Biochemist: The target is an archaeal CdvA-like coiled-coil domain-containing protein.

Target sequence: MESQGKPDIRQQVEASRGALKKLQLLIPGLRGYRQKEDIRVSDELLRNQVADRLDRAKANLNLLRKQMVSNNDLTNLGGLASLISQVQALSGEIRHAAQGYSGFVAPIQVTEDALNRLYDSDVTFVSTVFQFESSTAPSALTYNPTAPSSIQPAVSQLTAQVRDIREKWATRIEGMEDILLKK

Starting nanobody: QVQLQESGGGLVQAGGSLRLSCAASGNISGIAVWGWYRQAPGKERELVAGINFDGITDYADSVKGRFTISRDNAKNTVYLQMNSLKPEDTAVYYCAVLNLRPPGGSALAAYWGQGTQVTVSS

In silico complex, binder last:
Amino acid sequence: MESQGKPDIRQQVEASRGALKKLQLLIPGLRGYRQKEDIRVSDELLRNQVADRLDRAKANLNLLRKQMVSNNDLTNLGGLASLISQVQALSGEIRHAAQGYSGFVAPIQVTEDALNRLYDSDVTFVSTVFQFESSTAPSALTYNPTAPSSIQPAVSQLTAQVRDIREKWATRIEGMEDILLKK
Amino acid sequence: QVQLQESGGGLVQAGGSLRLSCAASGNISGIAVWGWYRQAPGKERELVAGINFDGITDYADSVKGRFTISRDNAKNTVYLQMNSLKPEDTAVYYCAVLNLRPPGGSALAAYWGQGTQVTVSS
């Protein structure tokens, strides 16, 4: 005969894990992994979400650039212009990357273990991009015309974050190839 | 470590309102996803309302138009405004957070509050 305490506790823990699946559907770009096993749809949703966020970050950096131009600050512009160019290039690469598998007409069958590994890796990838975008927001990054060189450490840190995103993107391409080869 | 502290539950007459709060302590970034769940006696825990870091919300059909989820990132707090309460809203309400950048890990971290009782009398 089951006691009221012990079987209820175990069931409550398992129900809590199942209940989180609905909340996970609110994570931008990752919903496809929870609803479908067709990895091509999940990949496209994620890539478009990431590219959209990089485009928003670029828009924020352009506002900063306009403030520098308005204050006749030509000394600090070069680093920011280079950063904007790198963000634009990365956004385009990610948005248009799915050449090798986008032509499949049949669903790709993957194991649940492979989907879980990809999901965990992609949480890290998209979180890095989300943090980059939030670091470019006006509340996090402001131009001070009385100390214009104070922007240089922030531009350097943002450039390093773009390099980190690019490295994680390269790792994601390798992980996707592994899944497509049905290891 | 993250801890969630719920407040604002209690006893209210049908048609009344309550505002639940859930404050998080610890290392939660601005990219967390928040939810309010509820569990009535003999029923499974269900998502009532969720909000992501873009401000996109989702609601259970039974509460649409009556409940509103909102957040204050500066205070690491999420709210559930519950209007036009009905006896069937009686449940323990739980706050949940999905932290997308937990310290030292690449994995999603999930946290639950201990729950707050909401009782709606007829």

Structural biologist: All structures and binding outcomes here are computed predictions, not measurements.

Biochemist: Numbering the nanobody sequentially, what do Ile56→Asn in CDR2 and Pro103→Ser and Gly104→Ser in CDR3 do?

Structural biologist: Ile56 grazes target Leu26; the other two make no lasting contact. This candidate ranks higher and becomes the best design so far. The new residues add no contacts, but binder Pro102 gains target Ser127 and Thr128, and binder Ala107 gains Val123, while Ala110 eases off target Leu20. Perhaps CDR3 settles differently.

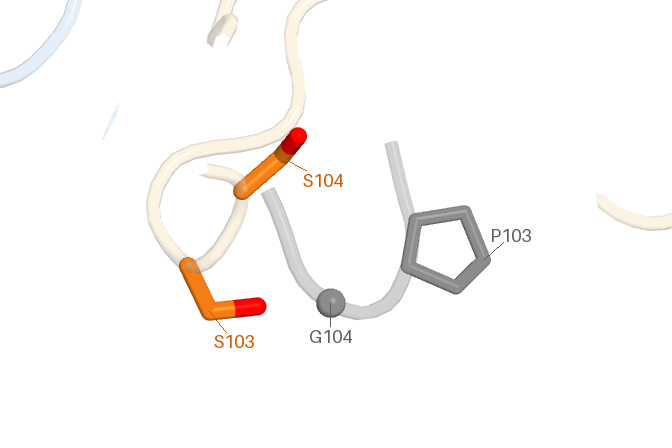
Pro103→Ser and Gly104→Ser, with old side chains gray and new ones orange; target residues, blue elsewhere, are too distant to appear. Each close-up shows one of several predicted models, with close polar atoms joined by dashes; the description keeps to bonds found in a majority of the models.

Biochemist: What about Asp58→Leu with Ala110→Leu?

Structural biologist: Asp58 in CDR2 rests against target Leu26, and Ala110 in CDR3 skims Leu20. The pair is predicted to destabilize the complex greatly. Both leucines meet those partners, but the binder shifts and CDR3 loses contacts with target Ser127, Thr128 and Phe130, which may outweigh any gain.

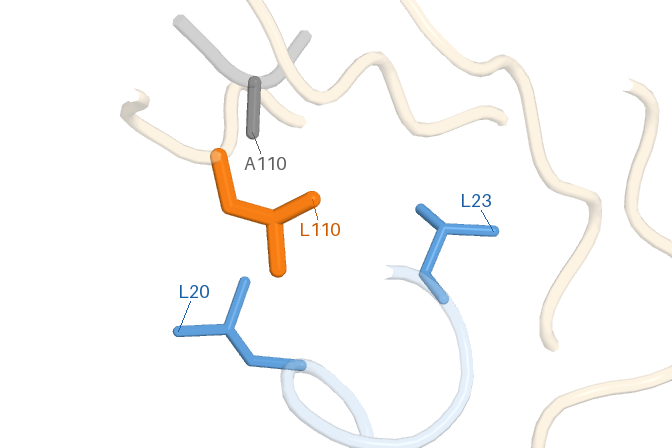
Ala110→Leu beside target Leu20 and Leu23.

Biochemist: And Ile31→Tyr with Gly35→Ile, in CDR1?

Structural biologist: Ile31 lies against target Ser127, Phe130 and Gln131; Gly35 just reaches Leu23. This candidate ranks far lower. No reliable bound arrangement emerges, so the cause is unclear, though isoleucine may not fit where glycine sits.

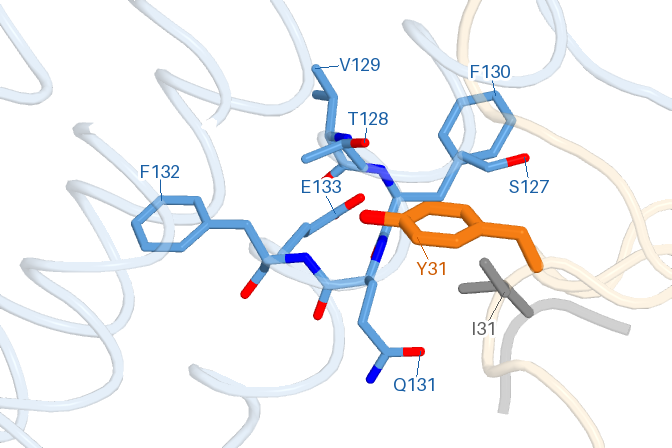
Ile31→Tyr overlaid on the earlier pose, near target Ser127 through Glu133.

Biochemist: How do Asn52→Lys, Asn56→Met and Ala110→Tyr fare?

Structural biologist: Asn52 in CDR2 touches target Leu26 and hydrogen-bonds to its backbone. Asn56 brushes that leucine, and Ala110 brushes target Leu20. Strong destabilization is predicted, with no dependable placement. Losing the hydrogen bond or adding bulk could be responsible.

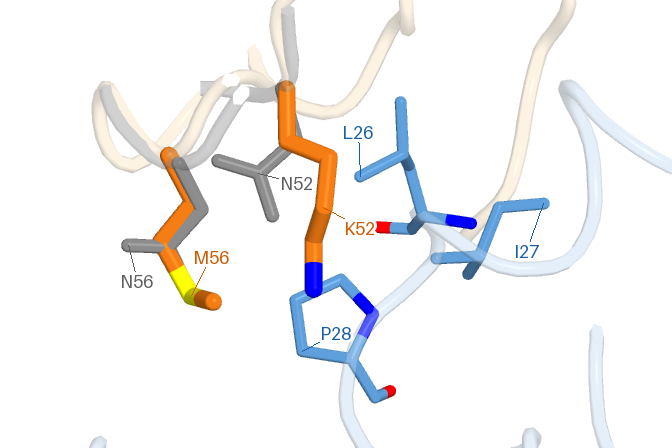
Asn52→Lys and Asn56→Met overlaid near target Leu26, Ile27 and Pro28.

Biochemist: What happens with Asp54→Thr, Ala96→Tyr and Leu100→Asp?

Structural biologist: Asp54 in CDR2 forms a salt bridge with target Arg53. In CDR3, Ala96 grazes target Leu23, and Leu100 covers Ile27 and Phe130. The candidate ranks much lower and cannot be placed reliably. Removing a charge pair and putting carboxylate against hydrophobic residues both look costly.

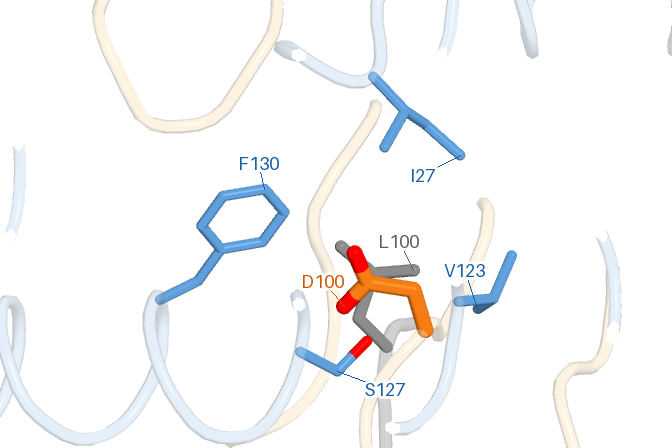
Leu100→Asp overlaid near target Ile27, Val123, Ser127 and Phe130.

Biochemist: Within CDR3, what of Ser106→Gly, Ala107→Gly and Ala109→Tyr?

Structural biologist: Only Ala107 has steady partners, target Val123 and Thr124. These substitutions are predicted to destabilize the complex severely. The geometry is uncertain, but extra glycines might make the loop too flexible.

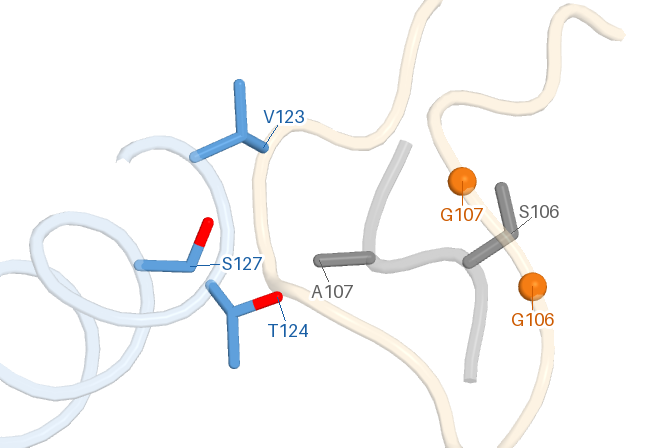
Ser106→Gly and Ala107→Gly overlaid near target Val123, Thr124 and Ser127.

Biochemist: And Ile31→Phe, Val33→Tyr and Asn52→Ile?

Structural biologist: Ile31 meets the target's Phe130 patch, Val33 in CDR1 contacts Leu23 and Leu26, and Asn52 bonds to Leu26's backbone. This ranks lower. The binder sits differently: Tyr33 meets target Ala19, Ile52 meets Ala19 and Lys22, and Phe31 scarcely reaches Ser127. Isoleucine's side chain cannot hydrogen-bond, possibly encouraging the move.

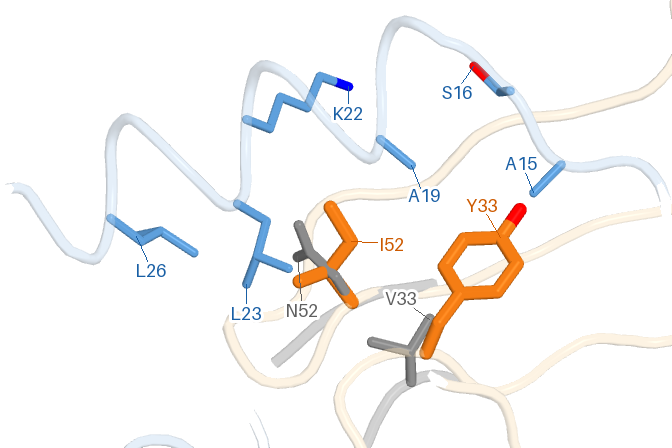
Asn52→Ile and Val33→Tyr with target Ala19, Lys22, Leu23 and Leu26.

Biochemist: What about Ile31→Leu with Leu108→Phe?

Structural biologist: Ile31 contacts target Ser127, Phe130 and Gln131; Leu108 in CDR3 contacts Gln24 and Ile27. The pair is predicted to stabilize the complex and is carried forward. Both new residues meet target Phe130, and Phe108 retains Ile27, suggesting a better-filled hydrophobic patch. The binder shifts, giving up its Pro102 and Ala107 packing but gaining contacts that include a salt bridge from Asp58 to target Arg34.

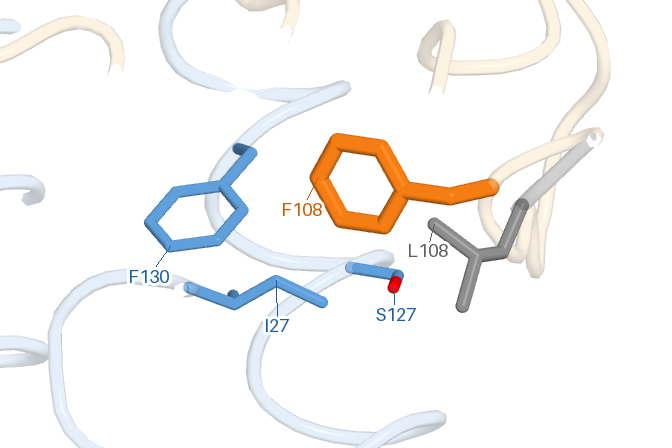
Leu108→Phe with target Ile27, Ser127 and Phe130.

Biochemist: How about Leu31→Tyr, Ile51→His and Ser103→Leu?

Structural biologist: Leu31 leans on target Phe130, while Ile51 in CDR2 and Ser103 only skim target Leu26 and Gln131, respectively. The candidate ranks higher, becoming the best design so far. Tyr31 keeps Phe130, reaches target Glu133 and Ser134, and hydrogen-bonds to Glu133. His51 and Leu103 remain peripheral, and binder Ser106 loses a backbone hydrogen bond. Tyrosine plausibly helps, though it is not isolated; its earlier poor showing may reflect Gly35→Ile or different surroundings.

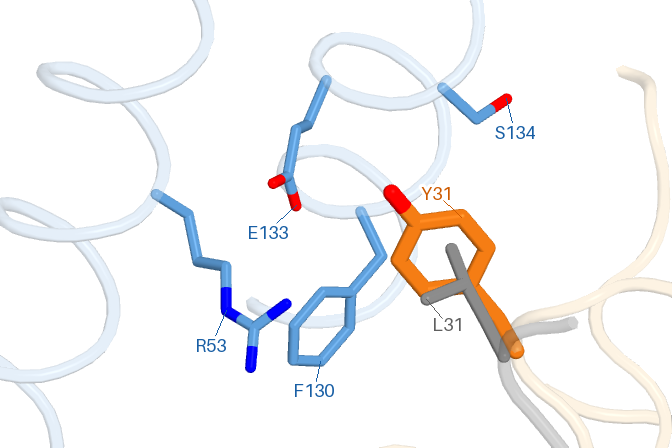
Leu31→Tyr with target Arg53, Phe130, Glu133 and Ser134.

Biochemist: What follows from Phe53→Lys, Asp54→Ser and Ala110→Val?

Structural biologist: Phe53 in CDR2 sits against target Pro28 and Phe130, Asp54 pairs with Arg53, and Ala110 now contacts Leu20. Predicted stability falls sharply, leaving no trustworthy pose. A more positive CDR2 probably suits the target's arginine poorly, and an aromatic ring is lost too.

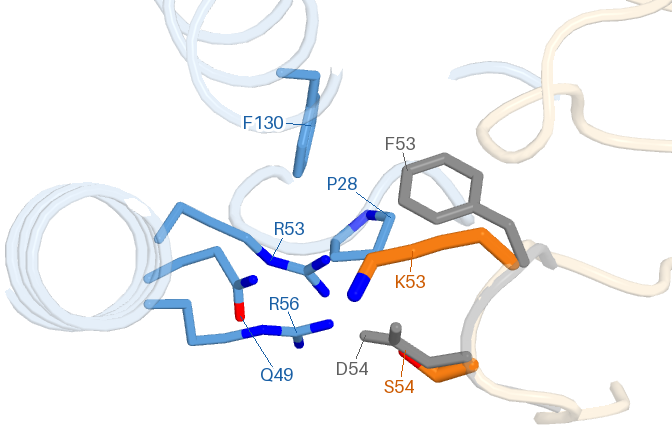
Phe53→Lys and Asp54→Ser overlaid near target Pro28, Arg53 and Phe130.

Biochemist: And Val33→Phe, Asp54→Tyr and Leu98→Ile?

Structural biologist: Val33 touches target Leu23, Leu26 and Ile27; Asp54 holds the bridge; Leu98 in CDR3 touches target Leu20, Leu23 and Gln24. This ranks far lower, without a clear binding mode. Crowding and the missing charge are possible causes.

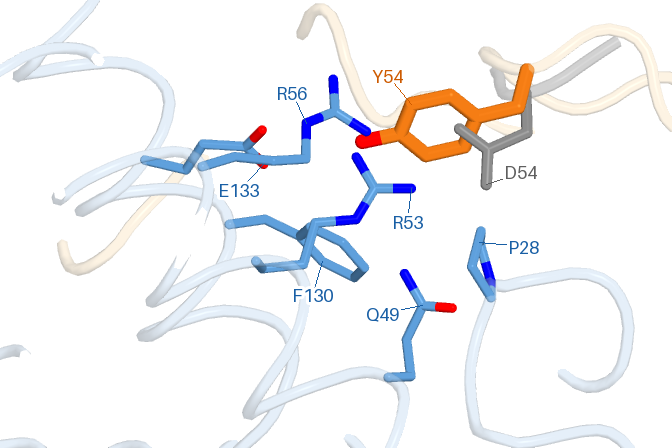
Asp54→Tyr overlaid near target Gln49, Arg53 and Arg56.

Biochemist: What do Arg101→Ser and Ser106→Thr do in CDR3?

Structural biologist: Arg101's backbone hydrogen-bonds to target Gln131, and Ser106 brushes Ser127 and Gln131. The substitutions are predicted to destabilize the complex greatly, and placement becomes uncertain. The contacts don't explain this, since serine could make the same backbone bond.

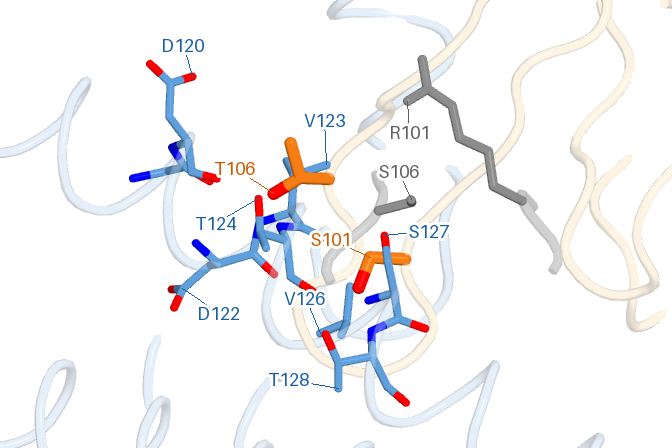
Arg101→Ser and Ser106→Thr overlaid near target Val123, Thr124 and Ser127.

Biochemist: And Tyr31→Lys, Gly105→Thr and Ser106→Asp?

Structural biologist: Tyr31 spans target Phe130, Glu133 and Ser134; the two CDR3 residues lightly touch the same helix. The candidate ranks much lower and has no convincing pose. Lysine might pair with glutamate but lacks the ring, and the loop substitutions could also hurt.

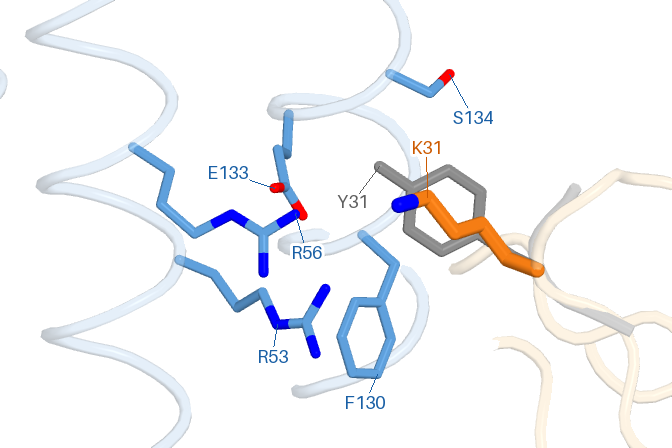
Tyr31→Lys overlaid near target Arg53, Phe130 and Glu133.

Biochemist: What about Tyr31→Phe with Phe53→Glu?

Structural biologist: Both original rings contact target Phe130, with Tyr31 also bonding to Glu133 and Phe53 meeting Pro28. A large destabilization is predicted. Phe31 touches target Pro28 and Phe130 but lacks the bonding hydroxyl, while Glu53 finds no steady partner. Either loss could matter.

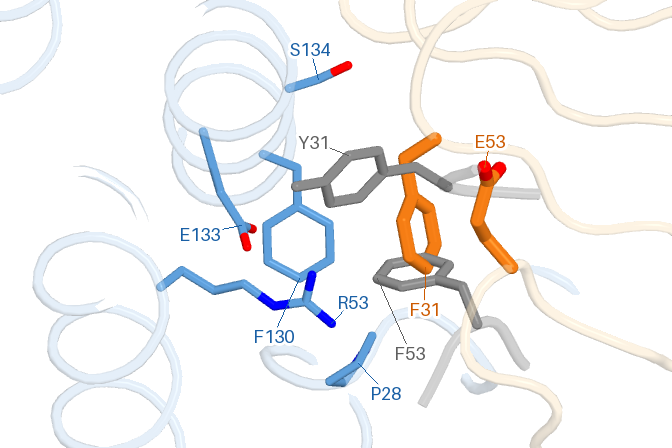
Tyr31→Phe and Phe53→Glu with target Pro28, Phe130 and Glu133.

Biochemist: How do Tyr31→Ile, Leu103→Pro and Phe108→Leu compare?

Structural biologist: Tyr31 holds target Phe130, Glu133 and Ser134, Leu103 grazes Gln131, and Phe108 covers Ile27, Ser127 and Phe130. Restoring these starting residues ranks far lower. In a shifted pose, Ile31 meets target Phe130 and Gln131, Leu108 only Gln24, and Pro103 nothing steadily. Thinner packing and lost hydrogen bonds, including binder Arg101's, probably contribute.

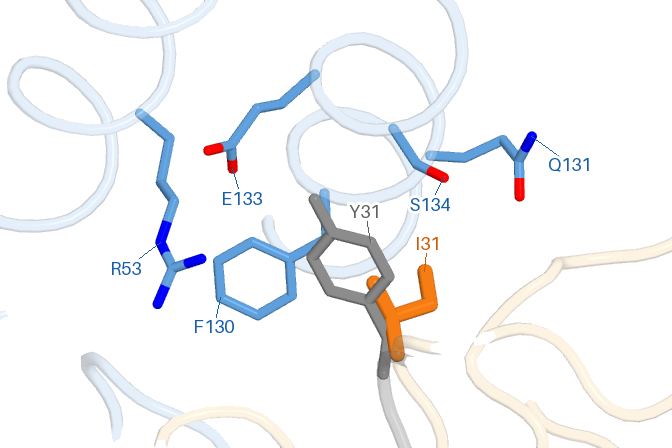
Tyr31→Ile with target Phe130, Gln131 and Glu133.

Biochemist: And Asn52→Trp with Ser104→His?

Structural biologist: Asn52 bonds to target Leu26's backbone, and Ser104 skims Gln131. The ranking is essentially unchanged, so the best design so far stays. His104 has no steady partner, and Trp52 lies against target Arg65 and Ala81. That is a different site, so it says little about tryptophan fitting the original one.

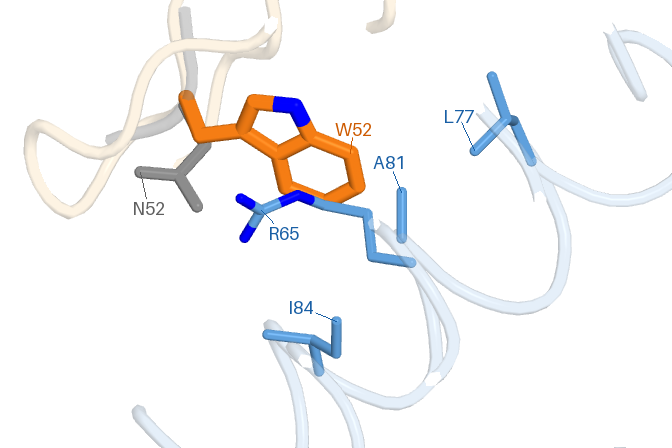
Asn52→Trp with target Arg65, Leu77, Ala81 and Ile84.

Biochemist: What of Phe53→Val, Ala96→Asp and Ala107→Gly?

Structural biologist: Phe53 contacts target Pro28 and Phe130; Ala96 grazes Leu23, and Ala107 grazes Val123 and Ser127. Together the substitutions are predicted to destabilize the complex strongly. The binder reorients, with Asp96 bridging to target Lys22, Val53 disengaged and Gly107 marginal. The new bridge apparently cannot offset what is lost.

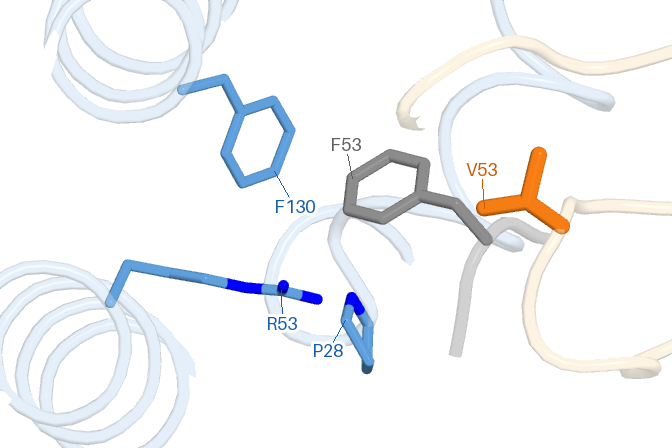
Phe53→Val with target Pro28, Arg53 and Phe130.

Biochemist: And Tyr31→Ile with Asp58→Glu?

Structural biologist: Tyr31 engages target Phe130, Glu133 and Ser134, and Asp58 pairs with Arg34. This candidate ranks much lower. Glu58 keeps the bridge and adds target Leu26, but Ile31 retains only Phe130. Binder Arg101 loses its hydrogen bond, and Phe108 leaves target Phe130. Losing tyrosine seems the likelier cause.

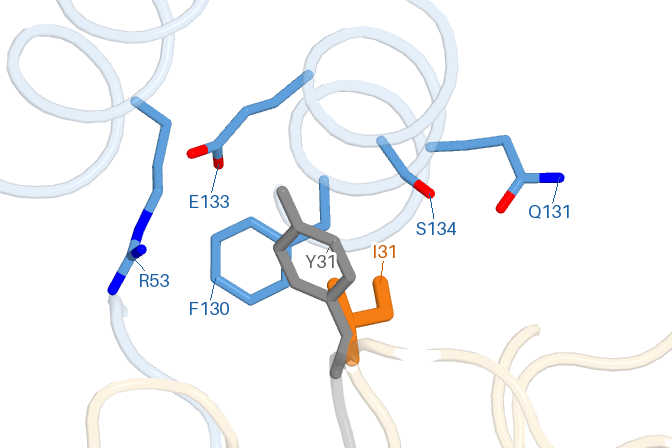
Tyr31→Ile beside target Phe130, Glu133 and Ser134.

Biochemist: Which design is best overall?

Structural biologist: The one carrying Ile31→Tyr, Ile51→His, Ile56→Asn, Pro103→Leu, Gly104→Ser and Leu108→Phe. It ranks far higher than the start, with a confidently predicted interface.

Its sequence: QVQLQESGGGLVQAGGSLRLSCAASGNISGYAVWGWYRQAPGKERELVAGHNFDGNTDYADSVKGRFTISRDNAKNTVYLQMNSLKPEDTAVYYCAVLNLRPLSGSAFAAYWGQGTQVTVSS

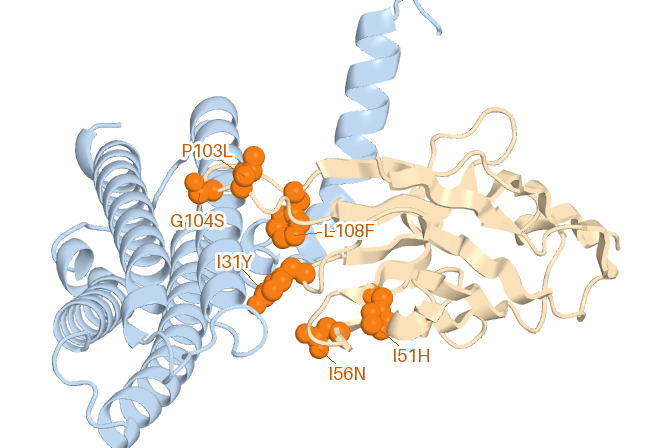
The whole final complex, target pale blue and binder pale orange, with substituted side chains as orange spheres.

Biochemist: So what does this target want from a binder?

Structural biologist: The predictions favor hydrophobic cover over two neighboring patches. Binder Tyr31, Phe53, Leu100 and Phe108 surround target Phe130, with aromatics preferred at 31, 53 and 108. Binder Val33, Leu98 and Ala110, with framework Tyr37, Leu47 and Trp112, cover the target's leucine-rich stretch from Ala19 to Ile27.

They also favor specific polar partners: tyrosine at 31 for target Glu133, asparagine at 52 for target Leu26's backbone, and acids at 54 and 58 for target Arg53 and Arg34. Candidates rank lower when they put charges at binder positions 31, 53 or 100, enlarge 33, 35 or 110, remove Asp54, or add glycines to CDR3. Because the substitutions always come in groups, each single-position preference remains an inference.